# Fitting a nanobody to a DUF1543 protein

How does a binder grip a surface where oily side chains sit among charged ones? Covering hydrophobic groups is favorable, but stripping water from a charge is costly unless a partner takes its place. This site on a DUF1543 domain-containing protein from Chlamydiota poses that problem across helices, strands and loops. Every structure and binding effect here is a computer prediction, not a measurement.

Target sequence: MDKKLFAVYLGGRAERCNIELHDVVFVIGESLKSTYEHLRKKWFGSLKNLHIDAYIHLQHVDGYEIHLSKDRMLQEDSAKKLYFINLGAYKGTDFMEYHQNVFYVSSSSAEAIKRAKSELCAGMDQVHKDDAILIKKASHSIDYDVDDIFELAQVDEYYISLKMCPDISNSIPVPKYIKLS

Starting nanobody: QVKLEESGGGLVQAGGSLRLSCAASERTSRINAMAWFRQAPGAEREFVAVIRWFDGETYYADSVKGRFTISRDNAKVTVYLQMNNLKREDTAVYFCAVYVRGVLGGFIYYKWYWGQGTQVTVSS

This is the structural model for those sequences.
């Protein structure tokens, strides 16, 4: 069990972009550092100034433990699937789009989207005690919607399967700037 | 900041029943699930039952299936555990837990918060 699944938030540039671009990629390795060459290959743009902004060693989501196997048959016994969801929102007159990311375990993409809309959209981020940041409600409230959803059934040669493990909290990101160029 | 108030524990004879309840101080919009766990003396804490808040879906540990029922009251933000046909092996401290949304800049995650526990003792 030496292989680890990483979700990696990359930053860099591509031809004709005026500002820095970002993407979330998924890679497998024995350590984050062992994945750097795969990260360079998965980046869609220039390798100049390519960097990691944050990563997650993805082990636990929604009371499930993530297991990796080259044997697809282990995956086919699972009724639950792993999803990555990117949410987008606009706040008042700000010249930007705000994003939030989440991992869900759900039986289908439709259920995952329904849950995201129920739990995360429209008014949910205006007041949050743990952030110590109060987003005041104005005539233009923050309304998140689902921009992207991906099932993580397979990363490279590995199939993802889920084992119920309800007493462990979700994996969380590690913010860390790491040059890949 | 999240408060859990457990009640309903006590002493009961084998074959008897108890009903546990637990109220959370958190808004329902931030709750993903509520659950019961238990810890017998000298053992690790083990999962008993969970109810997902979004859709009411329930899951049970094999050791309690058919004997225990988890249920909820959305308006009171309260979860219940109906414990029937109790056995000596069910003796433990029962912990209520709630799975609550948190935010770390640009990322949404969920974390368990735990109650203080309530003692259930099943005598022969």
């Amino acid at each position: 069990m030496d292989k680890k699944l990483f979700a990696v938030y990359l930053g860099g540039r591509a031809e004709r972009c005026n500002i820095e671009l970002h993407d979330v990629v998924f890679v497998i390795g024995e350590s984050l550092k062992s994945t750097y060459e795969h990260l360079r290959k998965k980046w869609f743009g220039s390798l100049k100034n390519l960097h990691i902004d944050a990563y997650i060693h993805l082990q636990h989501v929604d009371g499930y433990e993530i297991h990796l196997s080259k044997d697809r048959m282990l995956q086919e016994d699972s009724a639950k699937k792993l999803y990555f969801i990117n949410l987008g929102a606009y706040k008042g007159t700000d010249f930007m789009e705000y994003h939030q990311n989440v991992f869900y375990v759900s039986s289908s993409s439709a259920e995952a989207i329904k849950r995201a809309k129920s739990e995360l959209c429209a008014g949910m981020d205006q007041v949050h005690k743990d952030d110590a940041i109060l987003i005041k409600k104005a005539s233009h409230s923050i309304d998140y919607d689902v921009d992207d959803i991906f099932e993580l059934a397979q990363v490279d040669e590995y199939y993802i399967s889920l084992k119920m493990c309800p007493d462990i909290s979700n994996s969380i990101p590690v913010p860390k700037y790491i040059k890949l160029s | 900041q999240v408060k859990l108030e457990e009640s309903g524990g006590g002493l009961v004879q084998a074959g008897g029943s108890l009903r546990l309840s637990c109220a959370a101080s958190e808004r329902t919009s931030r709750i993903n699930a509520m659950a019961w766990f238990r810890q017998a003396p000298g053992a690790e804490r083990e999962f008993v039952a969970v109810i997902r808040w979004f859709d009411g879906e329930t899951y049970y540990a094999d050791s309690v299936k058919g004997r225990f029922t988890i249920s909820r009251d959305n308006a009171k933000v309260t979860v219940y555990l109906q414990m029937n046909n109790l056995k000596r092996e069910d003796t433990a401290v029962y912990f209520c837990a709630v799975y609550v949304r948190g935010v770390l800049g640009g990322f949404i995650y969920y974390k368990w918060y735990w109650g203080q526990g309530t003692q259930v003792t099943v005598s022969s």

Residues are numbered sequentially along each chain, not by an antibody scheme. All mutations are in the nanobody, whose binding loops are CDR1, CDR2 and CDR3. Each variant is compared with the parent, the best design so far.

## V50F/I108P

The starting nanobody has no reliable placement on the target, so V50 in CDR2 and I108 in CDR3 have no known partners. What do an aromatic ring and a rigid proline do here?

Result: The pair is predicted to be harmful. The placement stays uncertain, leaving no contacts to explain why.

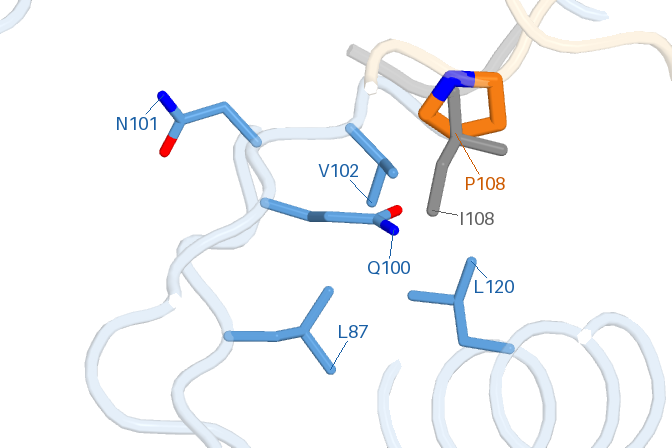
I108P near target Q100, N101 and V102, with the old side chain gray, the new one orange and target residues blue. Dashes in these pictures mark polar contacts in a single prediction; the description keeps to bonds found in a majority of the models.

## F54L

F54 in CDR2 also lacks assignable contacts. How does a smaller, nonaromatic leucine fare?

Result: Leucine is predicted to be harmful. With the complex still unresolved, the cause is unclear.

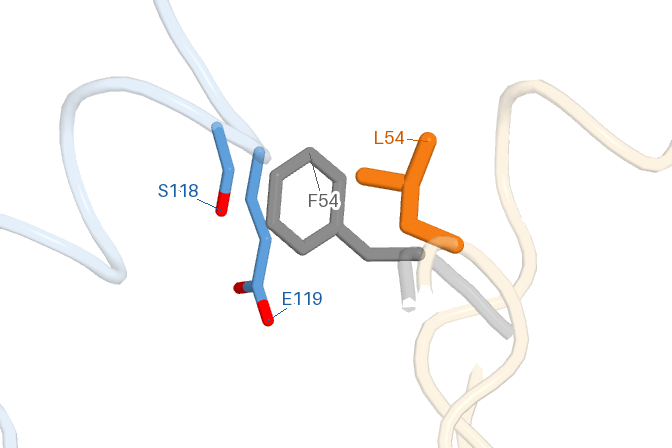
F54L near target S118 and E119, with the old binder laid onto the new pose.

## N32S/F54Y

Neither N32 in CDR1 nor F54 has a defined partner. What if the first shrinks and the second gains a hydroxyl?

Result: Together they are predicted to be very helpful, and this variant becomes the parent. A credible complex emerges: S32 hydrogen-bonds to target E119, while Y54 lies against target R115, S118 and E119. Both hydroxyl-bearing residues plausibly suit this polar helix, though neither earns separate credit.

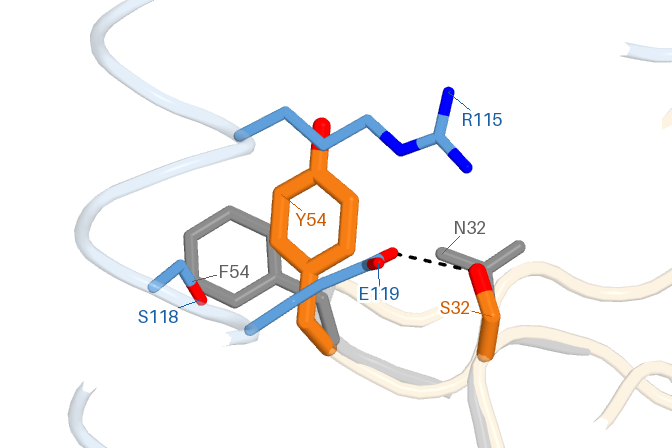
N32S/F54Y near target R115, S118 and E119, with the old binder laid onto the new pose.

## Y99Q/V103A

In CDR3, Y99 hydrogen-bonds to target D62 and N170, while V103 grazes target Q100 and D131. How do smaller side chains compare?

Result: They are predicted to be very harmful. Q99 only brushes target N170, A103 has no stable partner, and the binder shifts, breaking the S32 bond to target E119. Losing tyrosine's reach may contribute.

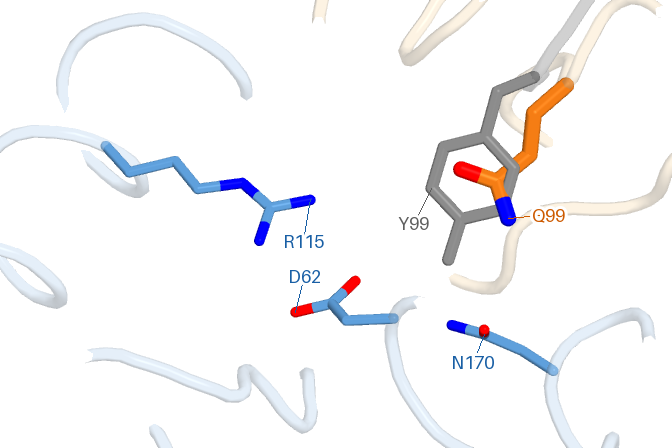
Y99Q with target D62, R115 and N170.

## G106S/I108D

CDR3 residues G106 and I108 pair backbone to backbone with target N101, and I108 nestles against target Q100, V102 and L120. What does added polarity do?

Result: The change is predicted to be very harmful. Backbone pairing survives, but D108 places a charge against hydrophobic target V102 and L120, probably at a cost. Serine may also restrict the loop.

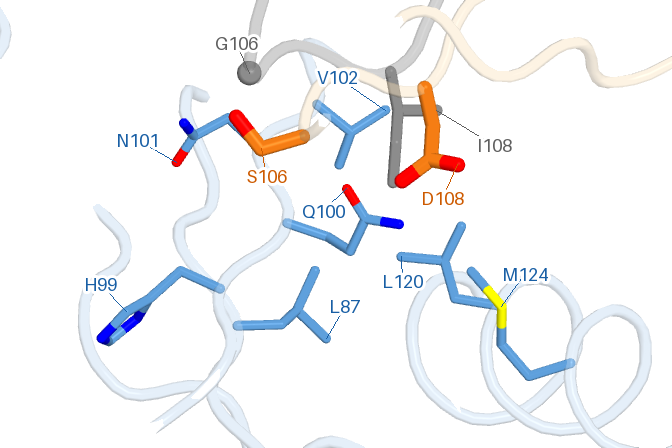
G106S/I108D with target Q100, N101, V102 and L120.

## A33L/V103S

A33 in CDR1 has no lasting contact, and V103 skims target Q100 and D131. What happens when one grows and the other turns polar?

Result: This combination is predicted to be helpful and is carried forward. L33 meets target D62, while S103 has no regular partner. As the binder shifts, S32 switches from target E119 to D62, and framework residues F37 and R45 reach target I168. The gain may come from this reseating.

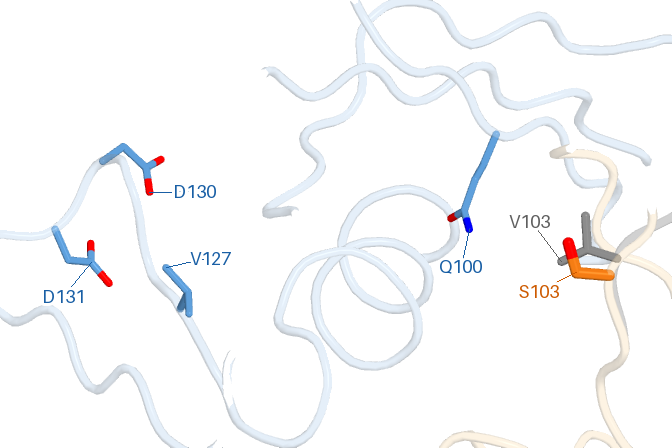
V103S with target Q100, V127, D130 and D131.

## L33Y/Y110A

L33 rests on target D62. In CDR3, Y110 lies against target Y104 and hydrogen-bonds to target E119. What comes of adding one tyrosine and removing another?

Result: The trade is predicted to be very harmful. Y33 still meets target D62, but A110 loses both partners and the binder moves. The missing ring at 110 is a likely contributor.

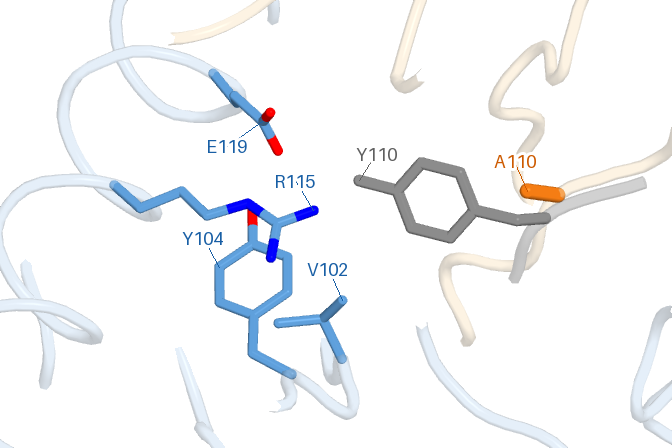
Y110A with target V102, Y104, R115 and E119.

## Y99V

In the current parent, Y99 only brushes target H60, D62, G63 and N170. How does compact valine do instead?

Result: Even alone, it is predicted to be very harmful. V99 makes no persistent contact, L33 leaves target D62, and F37 leaves target P166 and D167. Tyrosine may brace the binder's own surface, which would also fit Y99Q/V103A.

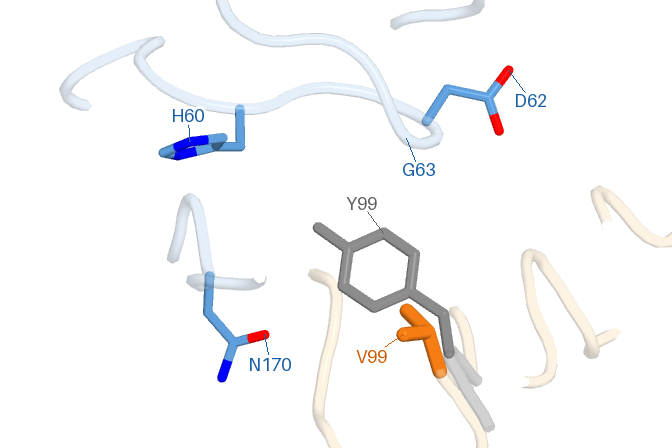
Y99V with target H60, D62, G63 and N170.

## Y59I/Y110L

Y59 in CDR2 hydrogen-bonds to target Y64 and touches target M164, while Y110 engages target Y104 and E119. What if both become aliphatic?

Result: This variant is predicted to be very harmful. I59 contacts target M164 and P166, but L110 makes only glancing contacts. Both tyrosines' hydrogen bonds vanish, suggesting that hydrophobicity alone is insufficient.

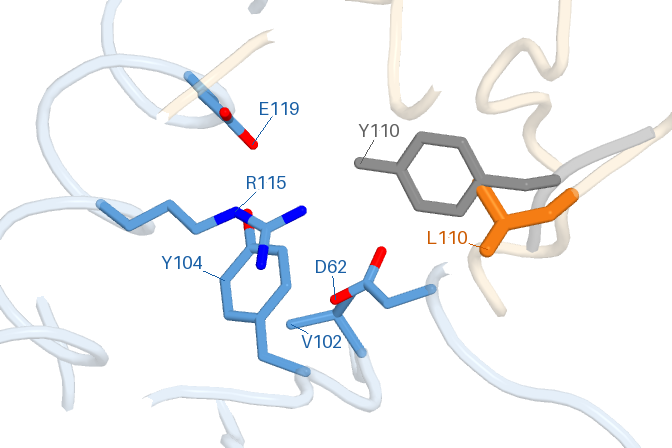
Y110L with target D62, Y104 and E119.

## R101Y/G106F

R101 in CDR3 bonds to the backbone of target E119 and leans on target L120, while G106 pairs with target N101. How do aromatic rings fit here?

Result: The pair is predicted to be very harmful. Y101 hydrogen-bonds to target D62, R115 and E119, and F106 reaches target Y9, but position 106 loses its backbone pairing. That loss, along with reduced framework contact, may outweigh the gains.

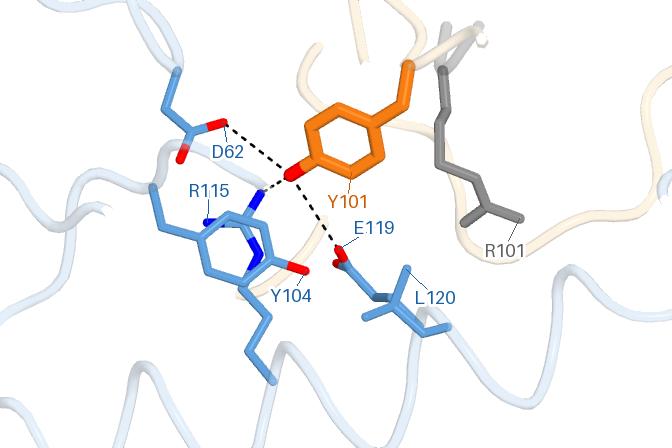
R101Y with target D62, Y104, R115, E119 and L120.

## F107T/Y110D

F107 in CDR3 sits among target I56, N101, F103 and P173, and Y110 spans target Y104 and E119. What do small polar replacements bring?

Result: They are predicted to be very harmful. Neither keeps a stable contact, and the binder shifts. Lost aromatic packing is the likely cause, and target E119 may also repel aspartate.

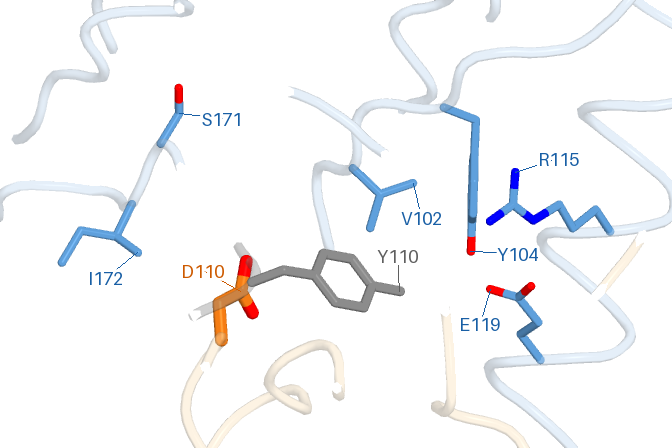
Y110D with target Y104, R115 and E119.

## R101K

R101 touches target L120 and bonds to the backbone of target E119. How does lysine, with the same charge, compare?

Result: The swap is predicted to be harmful. K101 keeps the hydrogen bond but loses target L120, so arginine's broad, flat tip may offer packing that lysine cannot.

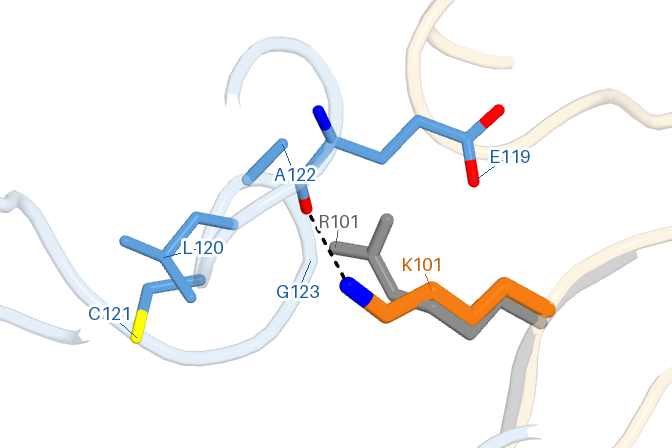
R101K with target E119 and L120.

## Y99S/L104I

Y99 lightly touches the target loop around D62, while L104 in CDR3 covers target P173 and P175. What follows from shrinking one and moving the other's branch point?

Result: Jointly they are predicted to be very harmful. S99 has no dependable partner, and I104 retains only target P173. Given Y99V, losing tyrosine could account for much of this.

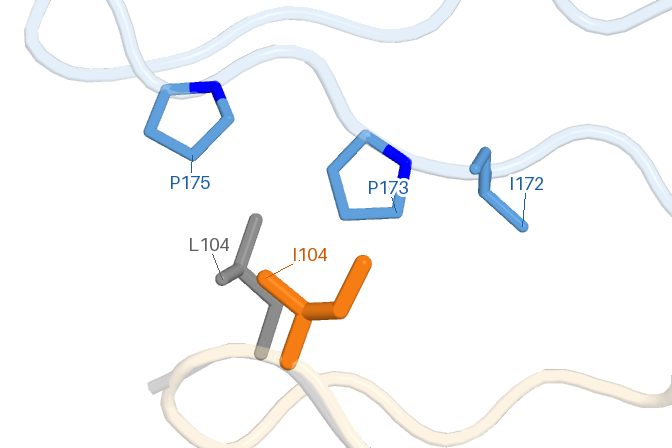
L104I with target I172, P173 and P175.

## R52E/Y110L

R52 in CDR2 contacts target Y64 and M164 and bonds to the backbone of target V105, but sits near the target's positive K80 and R115. Y110 holds target Y104 and E119. What does charge reversal do alongside leucine?

Result: The variant is predicted to be very harmful, and no trustworthy complex remains. Arginine's contacts may matter more than its repulsion, but Y110L prevents a separate verdict.

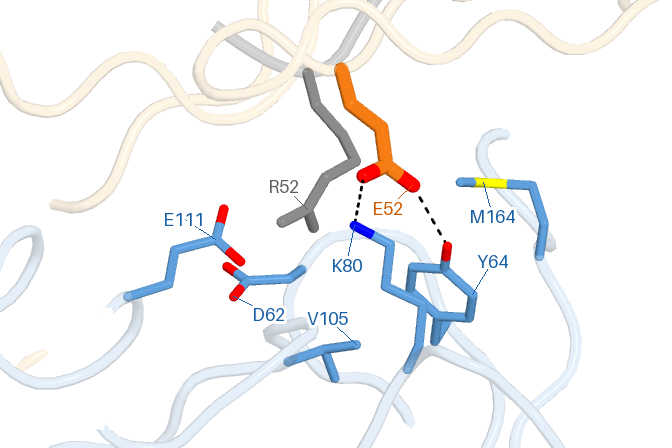
R52E with target Y64, K80, V105 and M164.

## Y54R/E57D

In CDR2, Y54 lies against target R115, and E57 forms a salt bridge with target K80. How do a new positive charge and a shorter acid fare?

Result: These mutations are predicted to be very harmful. R54 puts like charge beside target R115, and D57 scarcely reaches target K80. Repulsion and the broken bridge could both contribute.

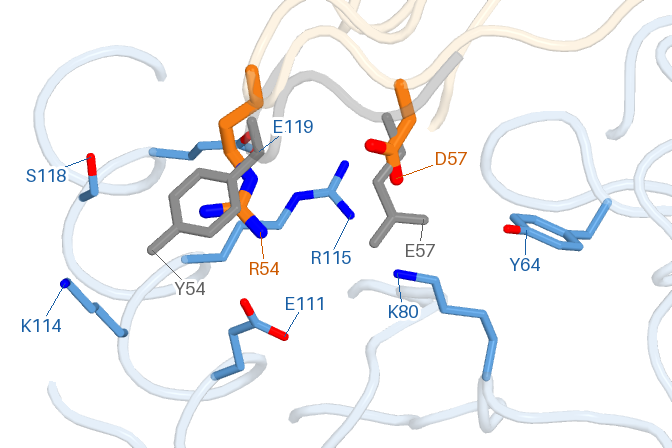
Y54R/E57D with target K80, E111 and R115.

## V100L

V100 in CDR3 makes no sustained contact with the target. Does one extra carbon matter?

Result: Leucine is predicted to be helpful and joins the parent. L100 also lacks a target partner, so contacts do not explain the gain.

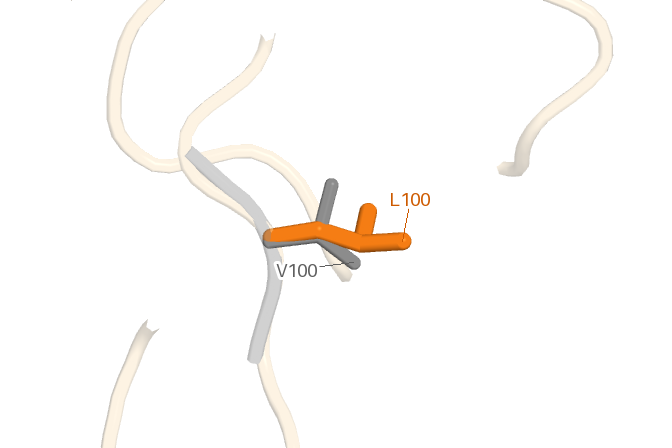
V100L, with no target residue close enough to draw.

## S32W

S32 hydrogen-bonds to target D62. What does tryptophan's large ring do here?

Result: It is predicted to be very harmful, and the binder's placement becomes unreliable. The position probably has too little room for it.

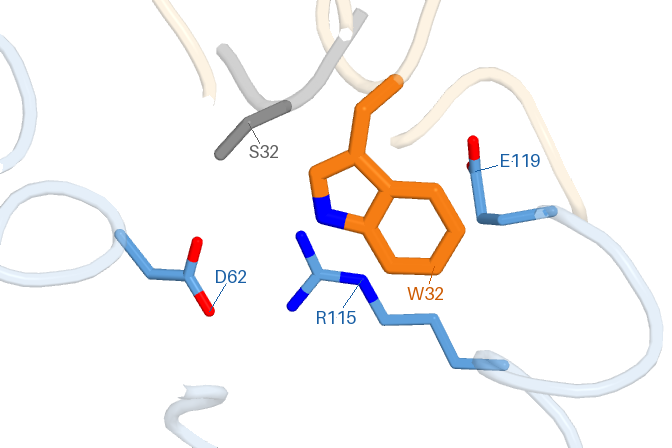
S32W with target D62, R115 and E119.

## The best design: N32S/A33L/F54Y/V100L/V103S

Final sequence: QVKLEESGGGLVQAGGSLRLSCAASERTSRISLMAWFRQAPGAEREFVAVIRWYDGETYYADSVKGRFTISRDNAKVTVYLQMNNLKREDTAVYFCAVYLRGSLGGFIYYKWYWGQGTQVTVSS

Together these mutations are predicted to be very helpful relative to the start, giving a confidently modelled interface.

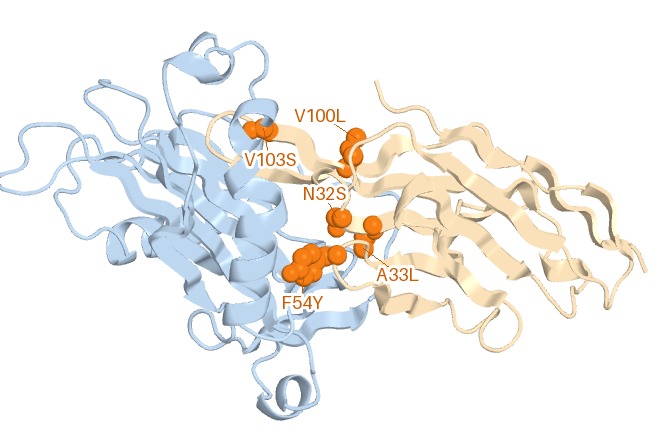
The final complex, with the target pale blue, the binder pale orange and mutated side chains as orange spheres.

## What this target wants

The predictions favor a CDR3 that pairs with the backbone of target N101 through G106 and I108, with hydrophobic packing from L104, F107 and I108. They favor arginine at binder position 101, tyrosine at 99 and leucine over valine at 100. Tyrosine also looks preferable at 110, though it is never changed alone.

Elsewhere, the favored binder has small, polar S32 and larger L33 beside target D62, Y54 against the helix, R52 and Y59 at target Y64 and M164, and acidic D55 and E57 reaching target K80. Framework residues F37, R45, F47 and W114 cover the target loop from P166 to I168.

The predictions argue against bulk at binder position 32 and against shrinking Y99. Paired mutations add more tentative warnings: avoid replacing G106, removing the rings at 107 and 110, or putting negative charge at 108 or positive charge at 54.